# Meeting a Leucine Loop: A Small Binder on Ribosomal Protein eS24

The most distinctive residue of this site is a leucine at the tip of a target loop, greasy and exposed, with a second leucine beside it. Strands flank the loop, and a helix lined with acidic residues runs nearby. The target is eS24, a protein of the small ribosomal subunit, here from an archaeon, Candidatus Methanollivieraceae. Every structure and every outcome below is a computer prediction; nothing was measured at the bench.

Target sequence: MNIEILEKRKNGLLGREEIRFRVEHDGATPKREEVVKKLVSILGAEEKLLILDSLKTGHGKREAMGYAKIYDDEETLKDVERIKEEGKDDVNK

Starting binder, 84 residues: GPYTFMDMRNDAKIFVRWIRLVLKLKSVSSAARGFANVLAGGRELMRLLRENPEDAKDPELKKAAADAKRLLAKAAPELLKKLQ

The loop leucines are the target's L13 and L14. The binder meets them mainly with its first two helices: F15, E44 and L45 touch L13, while D11, I14 and W18 touch L14. W18 also reaches the target helix, at T76, D79, V80 and I83. Each design below changes the working design, meaning the best one so far.

## 1. Positions 11 and 15

Problem: D11 hydrogen-bonds to the target's N11, pairs with its R16, touches L14 and sits near the like-charged E18. F15 packs against L13. What do D to E at position 11 and F to Y at position 15 do?

Solution: Predicted affinity falls sharply, and the working design stays. The model finds no reliable placement, so new contacts cannot be read. Y adds a polar hydroxyl where F met a greasy leucine, which may contribute, but the two changes are not separated.

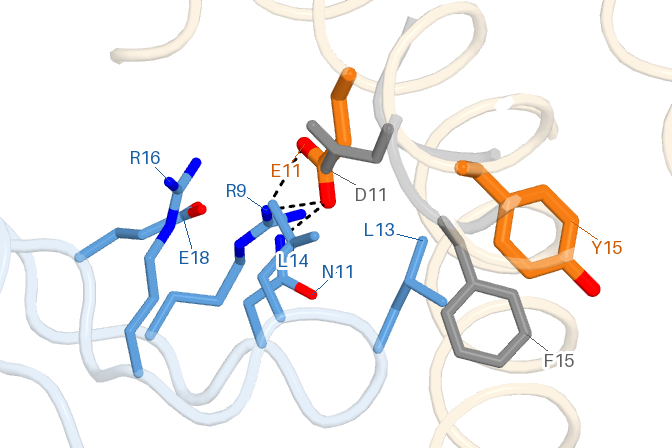
D11E and F15Y near target residues N11, L13, L14 and R16, with the old side chain gray, the new one orange and the target's residues blue. The close-ups each come from a single predicted structure, whose polar contacts are dashed; a bond that most other predictions lack is treated as absent in the text.

## 2. Positions 15, 18 and 20

Problem: F15 covers the target's L13, W18 spans L14 and the target helix, and R20 has no steady target contact. How does the design fare with F to L at position 15, W to F at position 18 and R to K at position 20?

Solution: It scores far below the working design, which is kept. No trustworthy pose emerges. All three changes are conservative, and the contacts do not show which one matters.

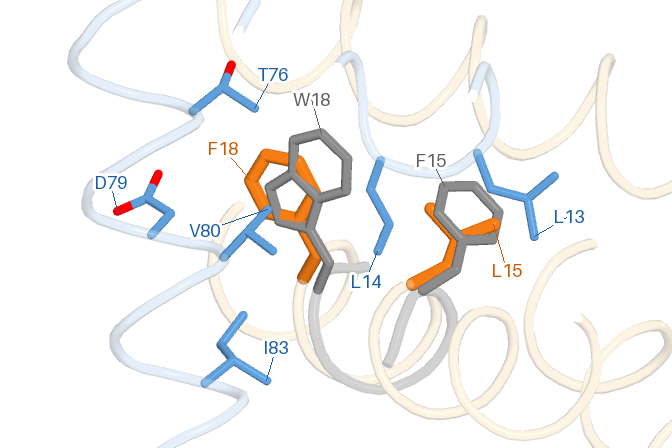
W18F and F15L near target residues L13, L14, T76, D79, V80 and I83.

## 3. Positions 15, 21 and 37

Problem: F15 packs on the target's L13, L21 on its I83, and N37 hydrogen-bonds to its T76. Can the interface accept F to E at position 15, L to I at position 21 and N to W at position 37?

Solution: The combination is predicted to be strongly damaging, so the working design is unchanged. The binder's placement is unresolved. A charged E facing a greasy leucine is one plausible fault; the bulky W is another suspect.

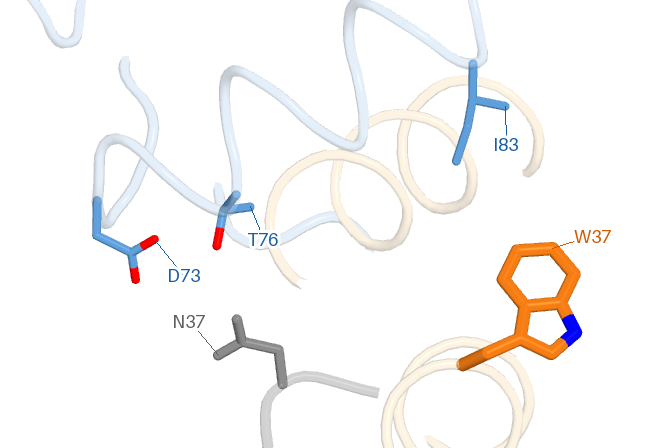
N37W, laid onto the earlier design's pose, near target residues D73, T76 and I83.

## 4. Positions 11, 17 and 37

Problem: D11 holds the target's N11 and R16, R17 packs on I83 and pairs with E86, and N37 bonds to T76. What follows from D to N at position 11, R to E at position 17 and N to L at position 37?

Solution: The modelled interaction gets much weaker, and the working design remains. Again no dependable pose appears. E17 would bring negative charge towards the target's negative E86, a likely but unisolated cause.

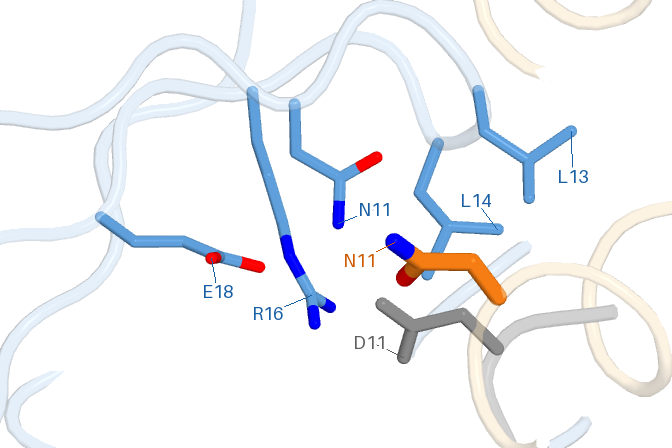
D11N, laid onto the earlier design's pose, near target residues N11, L13, L14, R16 and E18.

## 5. Positions 18 and 48

Problem: W18 packs on the target's L14, T76, D79, V80 and I83, whereas L48 makes no steady contact. What happens with W to H at position 18 and L to M at position 48?

Solution: Predicted affinity rises plainly, and this becomes the working design. H18 keeps T76 and D79 and gains a hydrogen bond to D79, while M48 now packs on L13. N37 also bonds to D73. Swapping some greasy contact for a polar one beside an acid may help, though credit is shared.

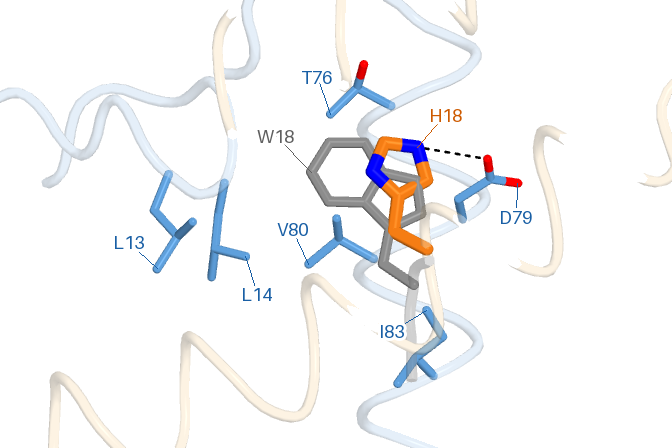
W18H near target residues L13, L14, T76, D79, V80 and I83.

## 6. Positions 3 and 44

Problem: In the working design, now with H18 and M48, Y3 packs on the target's R9 and E44 on its G12 and L13. Will Y to M at position 3 and E to P at position 44 be accepted?

Solution: This design scores far below the working one and is set aside. The model cannot place it with confidence. P fits poorly inside most helices, and position 44 lies in helix 2, so that change may be at fault.

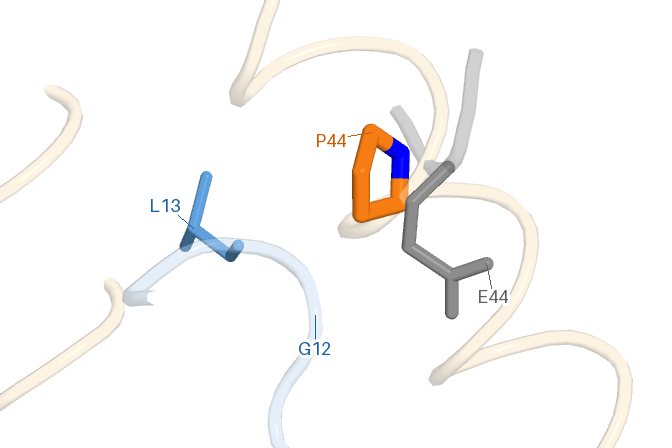
E44P near target residues G12 and L13.

## 7. Positions 17 and 45

Problem: R17 packs on the target's I83 and pairs with E86; L45 packs on L13. What is the effect of R to V at position 17 and L to M at position 45?

Solution: The pair is predicted to be severely damaging, and the working design stands. Its pose is too uncertain to read. Both new residues are greasy, and the available contacts do not explain so large a drop.

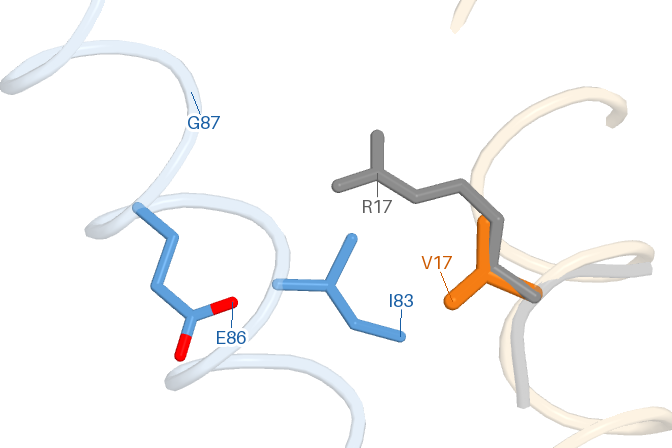
R17V near target residues I83, E86 and G87.

## 8. Positions 14 and 18

Problem: I14 touches the target's L14 and I83, and H18 packs on T76 and D79 while bonding to D79. How do I to L at position 14 and H to Q at position 18 change matters?

Solution: Predicted affinity drops heavily, leaving the working design in place. No firm placement is found. Q is polar like H but lacks its aromatic ring, which may matter here; the change at position 14 could also contribute.

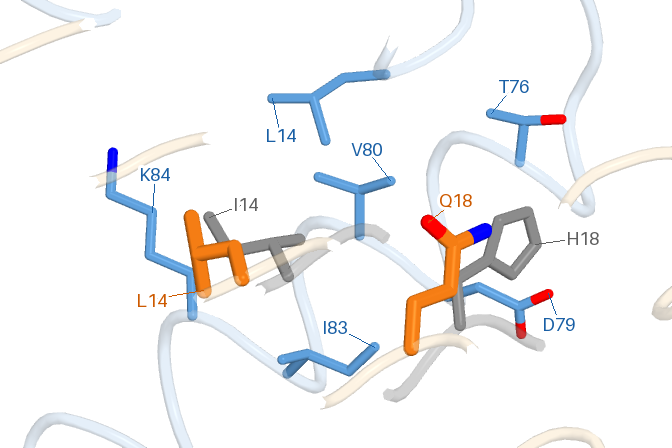
H18Q and I14L near target residues L14, T76, D79, V80 and I83.

## 9. Positions 15, 17 and 25

Problem: F15 packs on the target's L13, R17 packs on I83 and pairs with E86, and L25 only grazes E75. What do F to L at position 15, R to A at position 17 and L to R at position 25 bring?

Solution: The modelled interaction becomes clearly stronger, and this is the new working design. R25 forms salt bridges with E75 and D79, a natural match of opposite charges. A17 keeps I83 but loses E86, and L15 touches the loop only lightly. Elsewhere, D11 reaches L13, H18 reaches V80, and S30 bonds to E75. The three changes share the credit.

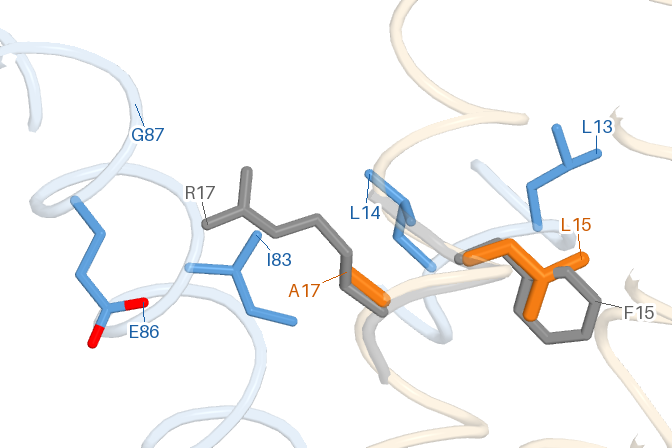
R17A and F15L near target residues L13, L14, I83 and E86.

## 10. Positions 21, 25 and 44

Problem: In the new working design, L21 packs on the target's D79 and I83, R25 pairs with E75 and D79, and E44 touches G12 and L13. Are L to I at position 21, R to K at position 25 and E to S at position 44 interchangeable with what was there?

Solution: Nearly so: the score is about level, the changes look tolerated together, and the working design is retained. I21 keeps both contacts, and K25 keeps both salt bridges, as its positive charge would suggest. S44 keeps only G12, while R33 trades its salt bridge with E75 for packing on D73.

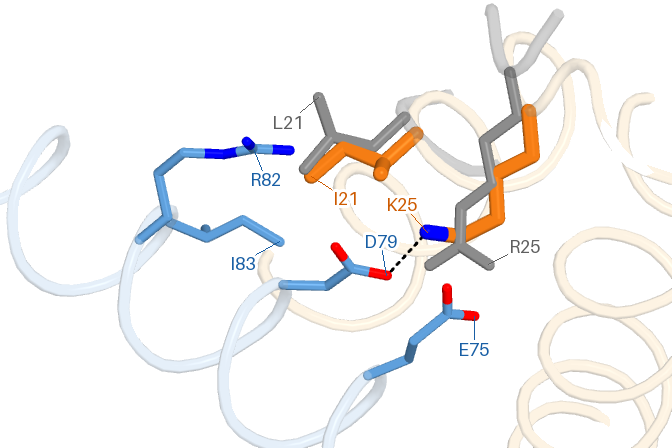
L21I and R25K near target residues E75, D79, R82 and I83.

## 11. Positions 11 and 15

Problem: D11 bonds to the target's N11 and packs on L13 and L14, close to E18; L15 lightly touches those leucines. What do D to G at position 11 and L to W at position 15 do?

Solution: Predicted affinity falls far, and the working design is kept. The binder shifts. W15 packs on L13, but G11 has no side chain to bond to N11, a likely part of the loss. H18 leaves T76 and V80, the backbone of G1 loses its bond to E7, and F5 moves onto E18, R20 and Y67.

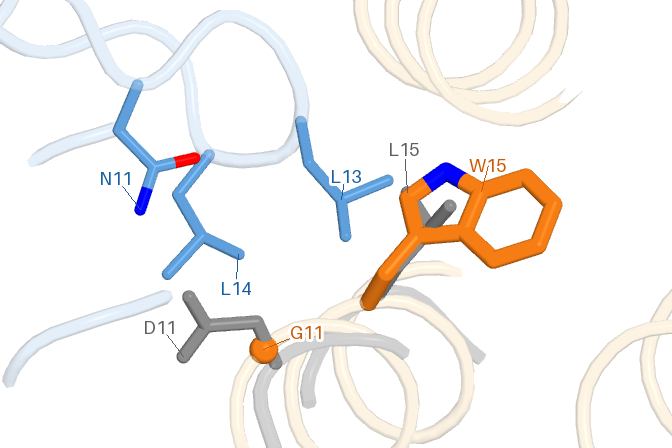
D11G and L15W near target residues N11, L13 and L14.

## 12. Positions 15, 21 and 33

Problem: L15 brushes the target's L13 and L14, L21 packs on D79 and I83, and R33 pairs with E75. How much depends on them when L becomes G at position 15, L becomes A at position 21 and R becomes K at position 33?

Solution: The design scores below the working one, which carries on. G15 barely meets L14, A21 has no steady contact, and K33 packs on D73 without the salt bridge to E75. The smaller side chains at 15 and 21 probably cover less greasy surface.

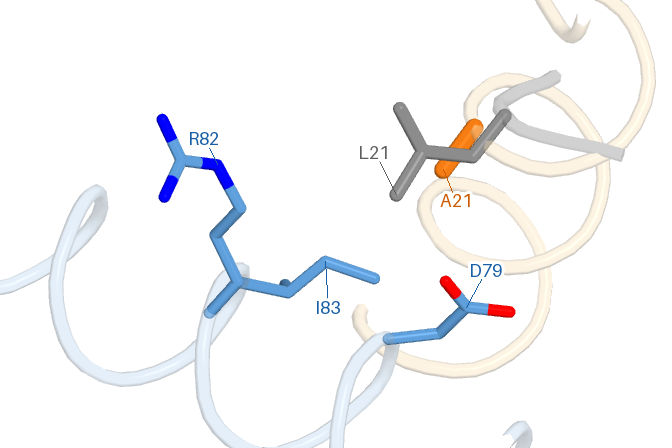
L21A near target residues D79, R82 and I83.

## 13. Positions 3, 25 and 37

Problem: Y3 packs on the target's R9, R25 pairs with E75 and D79, and N37 bonds to T76. Do greasy residues serve as well, with Y to L at position 3, R to I at position 25 and N to F at position 37?

Solution: Together they are predicted to be highly damaging, and the working design holds. The pose cannot be trusted. I25 has no charge to offer the two acids, a probable share of the problem.

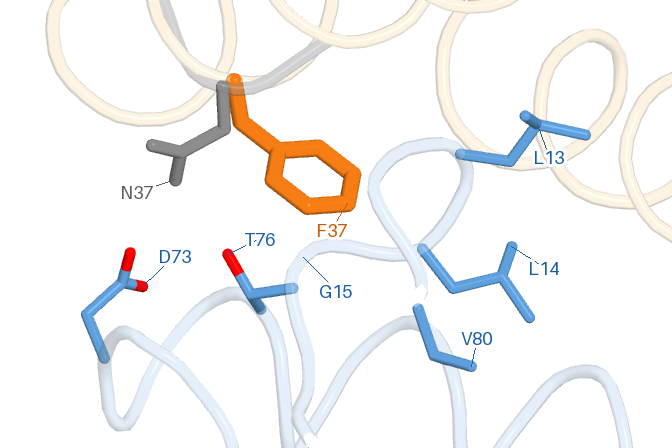
N37F, laid onto the earlier design's pose, near target residues L13, L14, D73, T76 and V80.

## 14. Positions 11 and 12

Problem: D11 bonds to the target's N11 and packs on both loop leucines, while A12 just grazes L13. What comes of D to S at position 11 and A to Q at position 12?

Solution: The modelled interaction weakens greatly, so the working design continues. No clear placement results. Q is larger and more polar than A beside a greasy leucine, which may hurt, but the loss of D11 is equally suspect.

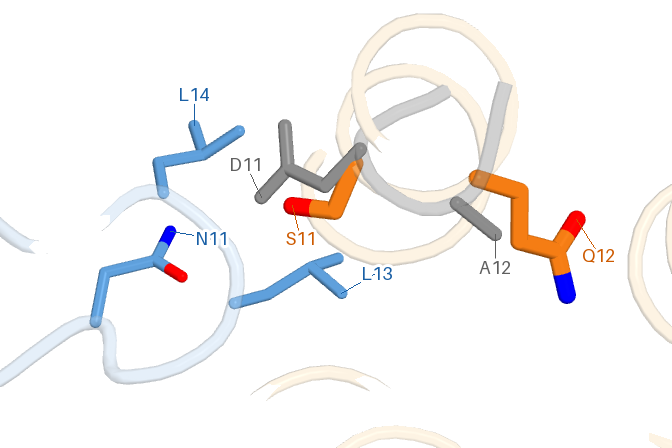
D11S and A12Q near target residues N11, L13 and L14.

## 15. Positions 3, 25 and 44

Problem: Y3 touches the target's R9, R25 pairs with E75 and D79, and E44 packs on G12 and L13. Can Y to F at position 3, R to Y at position 25 and E to M at position 44 stand in?

Solution: Predicted affinity declines, and the working design is not replaced. M44 keeps its contacts, but F3 and Y25 have none that are steady. Y25 lacks the positive charge that met the acids, a likely factor. The G1 backbone bond to E7 also goes, as do D11's contact with L13 and I14's with I83.

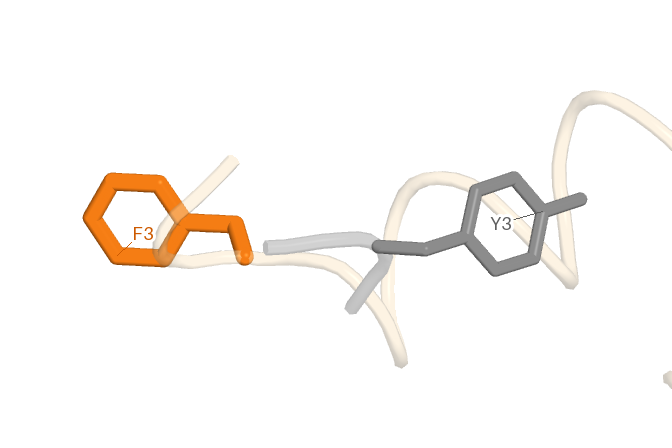
Y3F, with the old binder laid onto the new pose and no target residue close enough to be drawn.

## 16. Positions 13, 68 and 74

Problem: K13, A68 and K74 make no steady target contact. Does anything change with K to I at position 13, A to S at position 68 and K to E at position 74?

Solution: Yes: the set is predicted to be advantageous, by a plain margin, and becomes the working design. The new residues still do not touch the target. Elsewhere I14 gains V80, L15 packs on L13, and R33 pairs with D73, while G1 loses E7, H18 loses V80 and L21 loses I83. Direct contacts do not explain how these changes help.

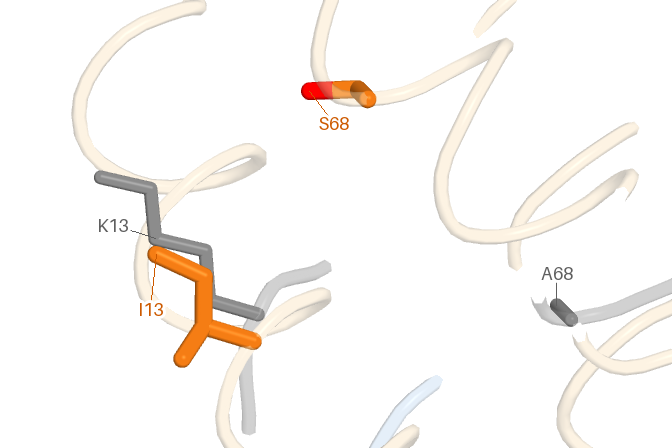
K13I and A68S, with no target residue close enough to be drawn.

## 17. Positions 33 and 37

Problem: In this latest working design, R33 pairs with the target's D73 and E75, and N37 bonds to the backbone of G12 and packs on L13. What do R to I at position 33 and N to V at position 37 do?

Solution: The design scores far below the working one, which is kept. The pose shifts and neither new residue holds a steady contact. I14 loses V80, L15 loses L13, and R25 no longer packs on E75. Both replacements are uncharged and greasy, so neither can restore the lost polar interactions.

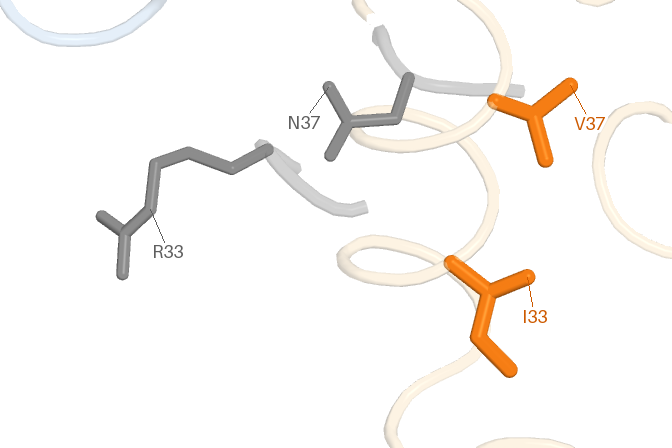
N37V and R33I, with the old binder laid onto the new pose and no target residue close enough to be drawn.

## What this target wants from a binder

The best design is the one from trial 16, predicted to bind far better than the start.

Final binder: GPYTFMDMRNDAIILVAHIRLVLKRKSVSSAARGFANVLAGGRELMRMLRENPEDAKDPELKKAAADSKRLLAEAAPELLKKLQ

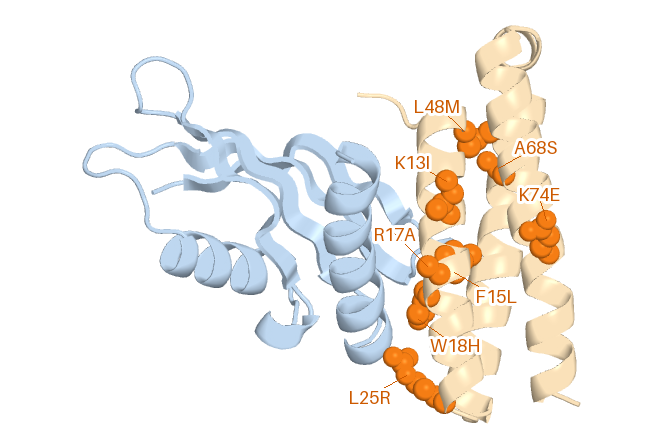
The whole final complex, target pale blue and binder pale orange, with side chains that differ from the start as orange spheres.

The predictions favor greasy side chains of moderate size against the target's loop leucines and I83: I at position 14, L at 15 and A at 17. L at 21 now packs on D79; I looks tolerated there, while A came with a loss. At position 15, L failed in one combination and succeeded in another, so its neighbors matter.

Beside the acids D73, E75 and D79, positive charge is favored. R at position 25 can apparently give way to K, but I and Y came with losses. R at 33 is also favored, and H at 18 suits D79 in the model.

Keep D at position 11 and N at 37: every replacement tried at either accompanied a large predicted loss, though never alone. Y at 3 also looks worth keeping. Avoid greasy residues at 25, 33 and 37, negative charge at 15 and 17, and P at 44, remembering that these warnings come from combined changes. Finally, residues away from the interface deserve attention, since changing three of them together raised the prediction.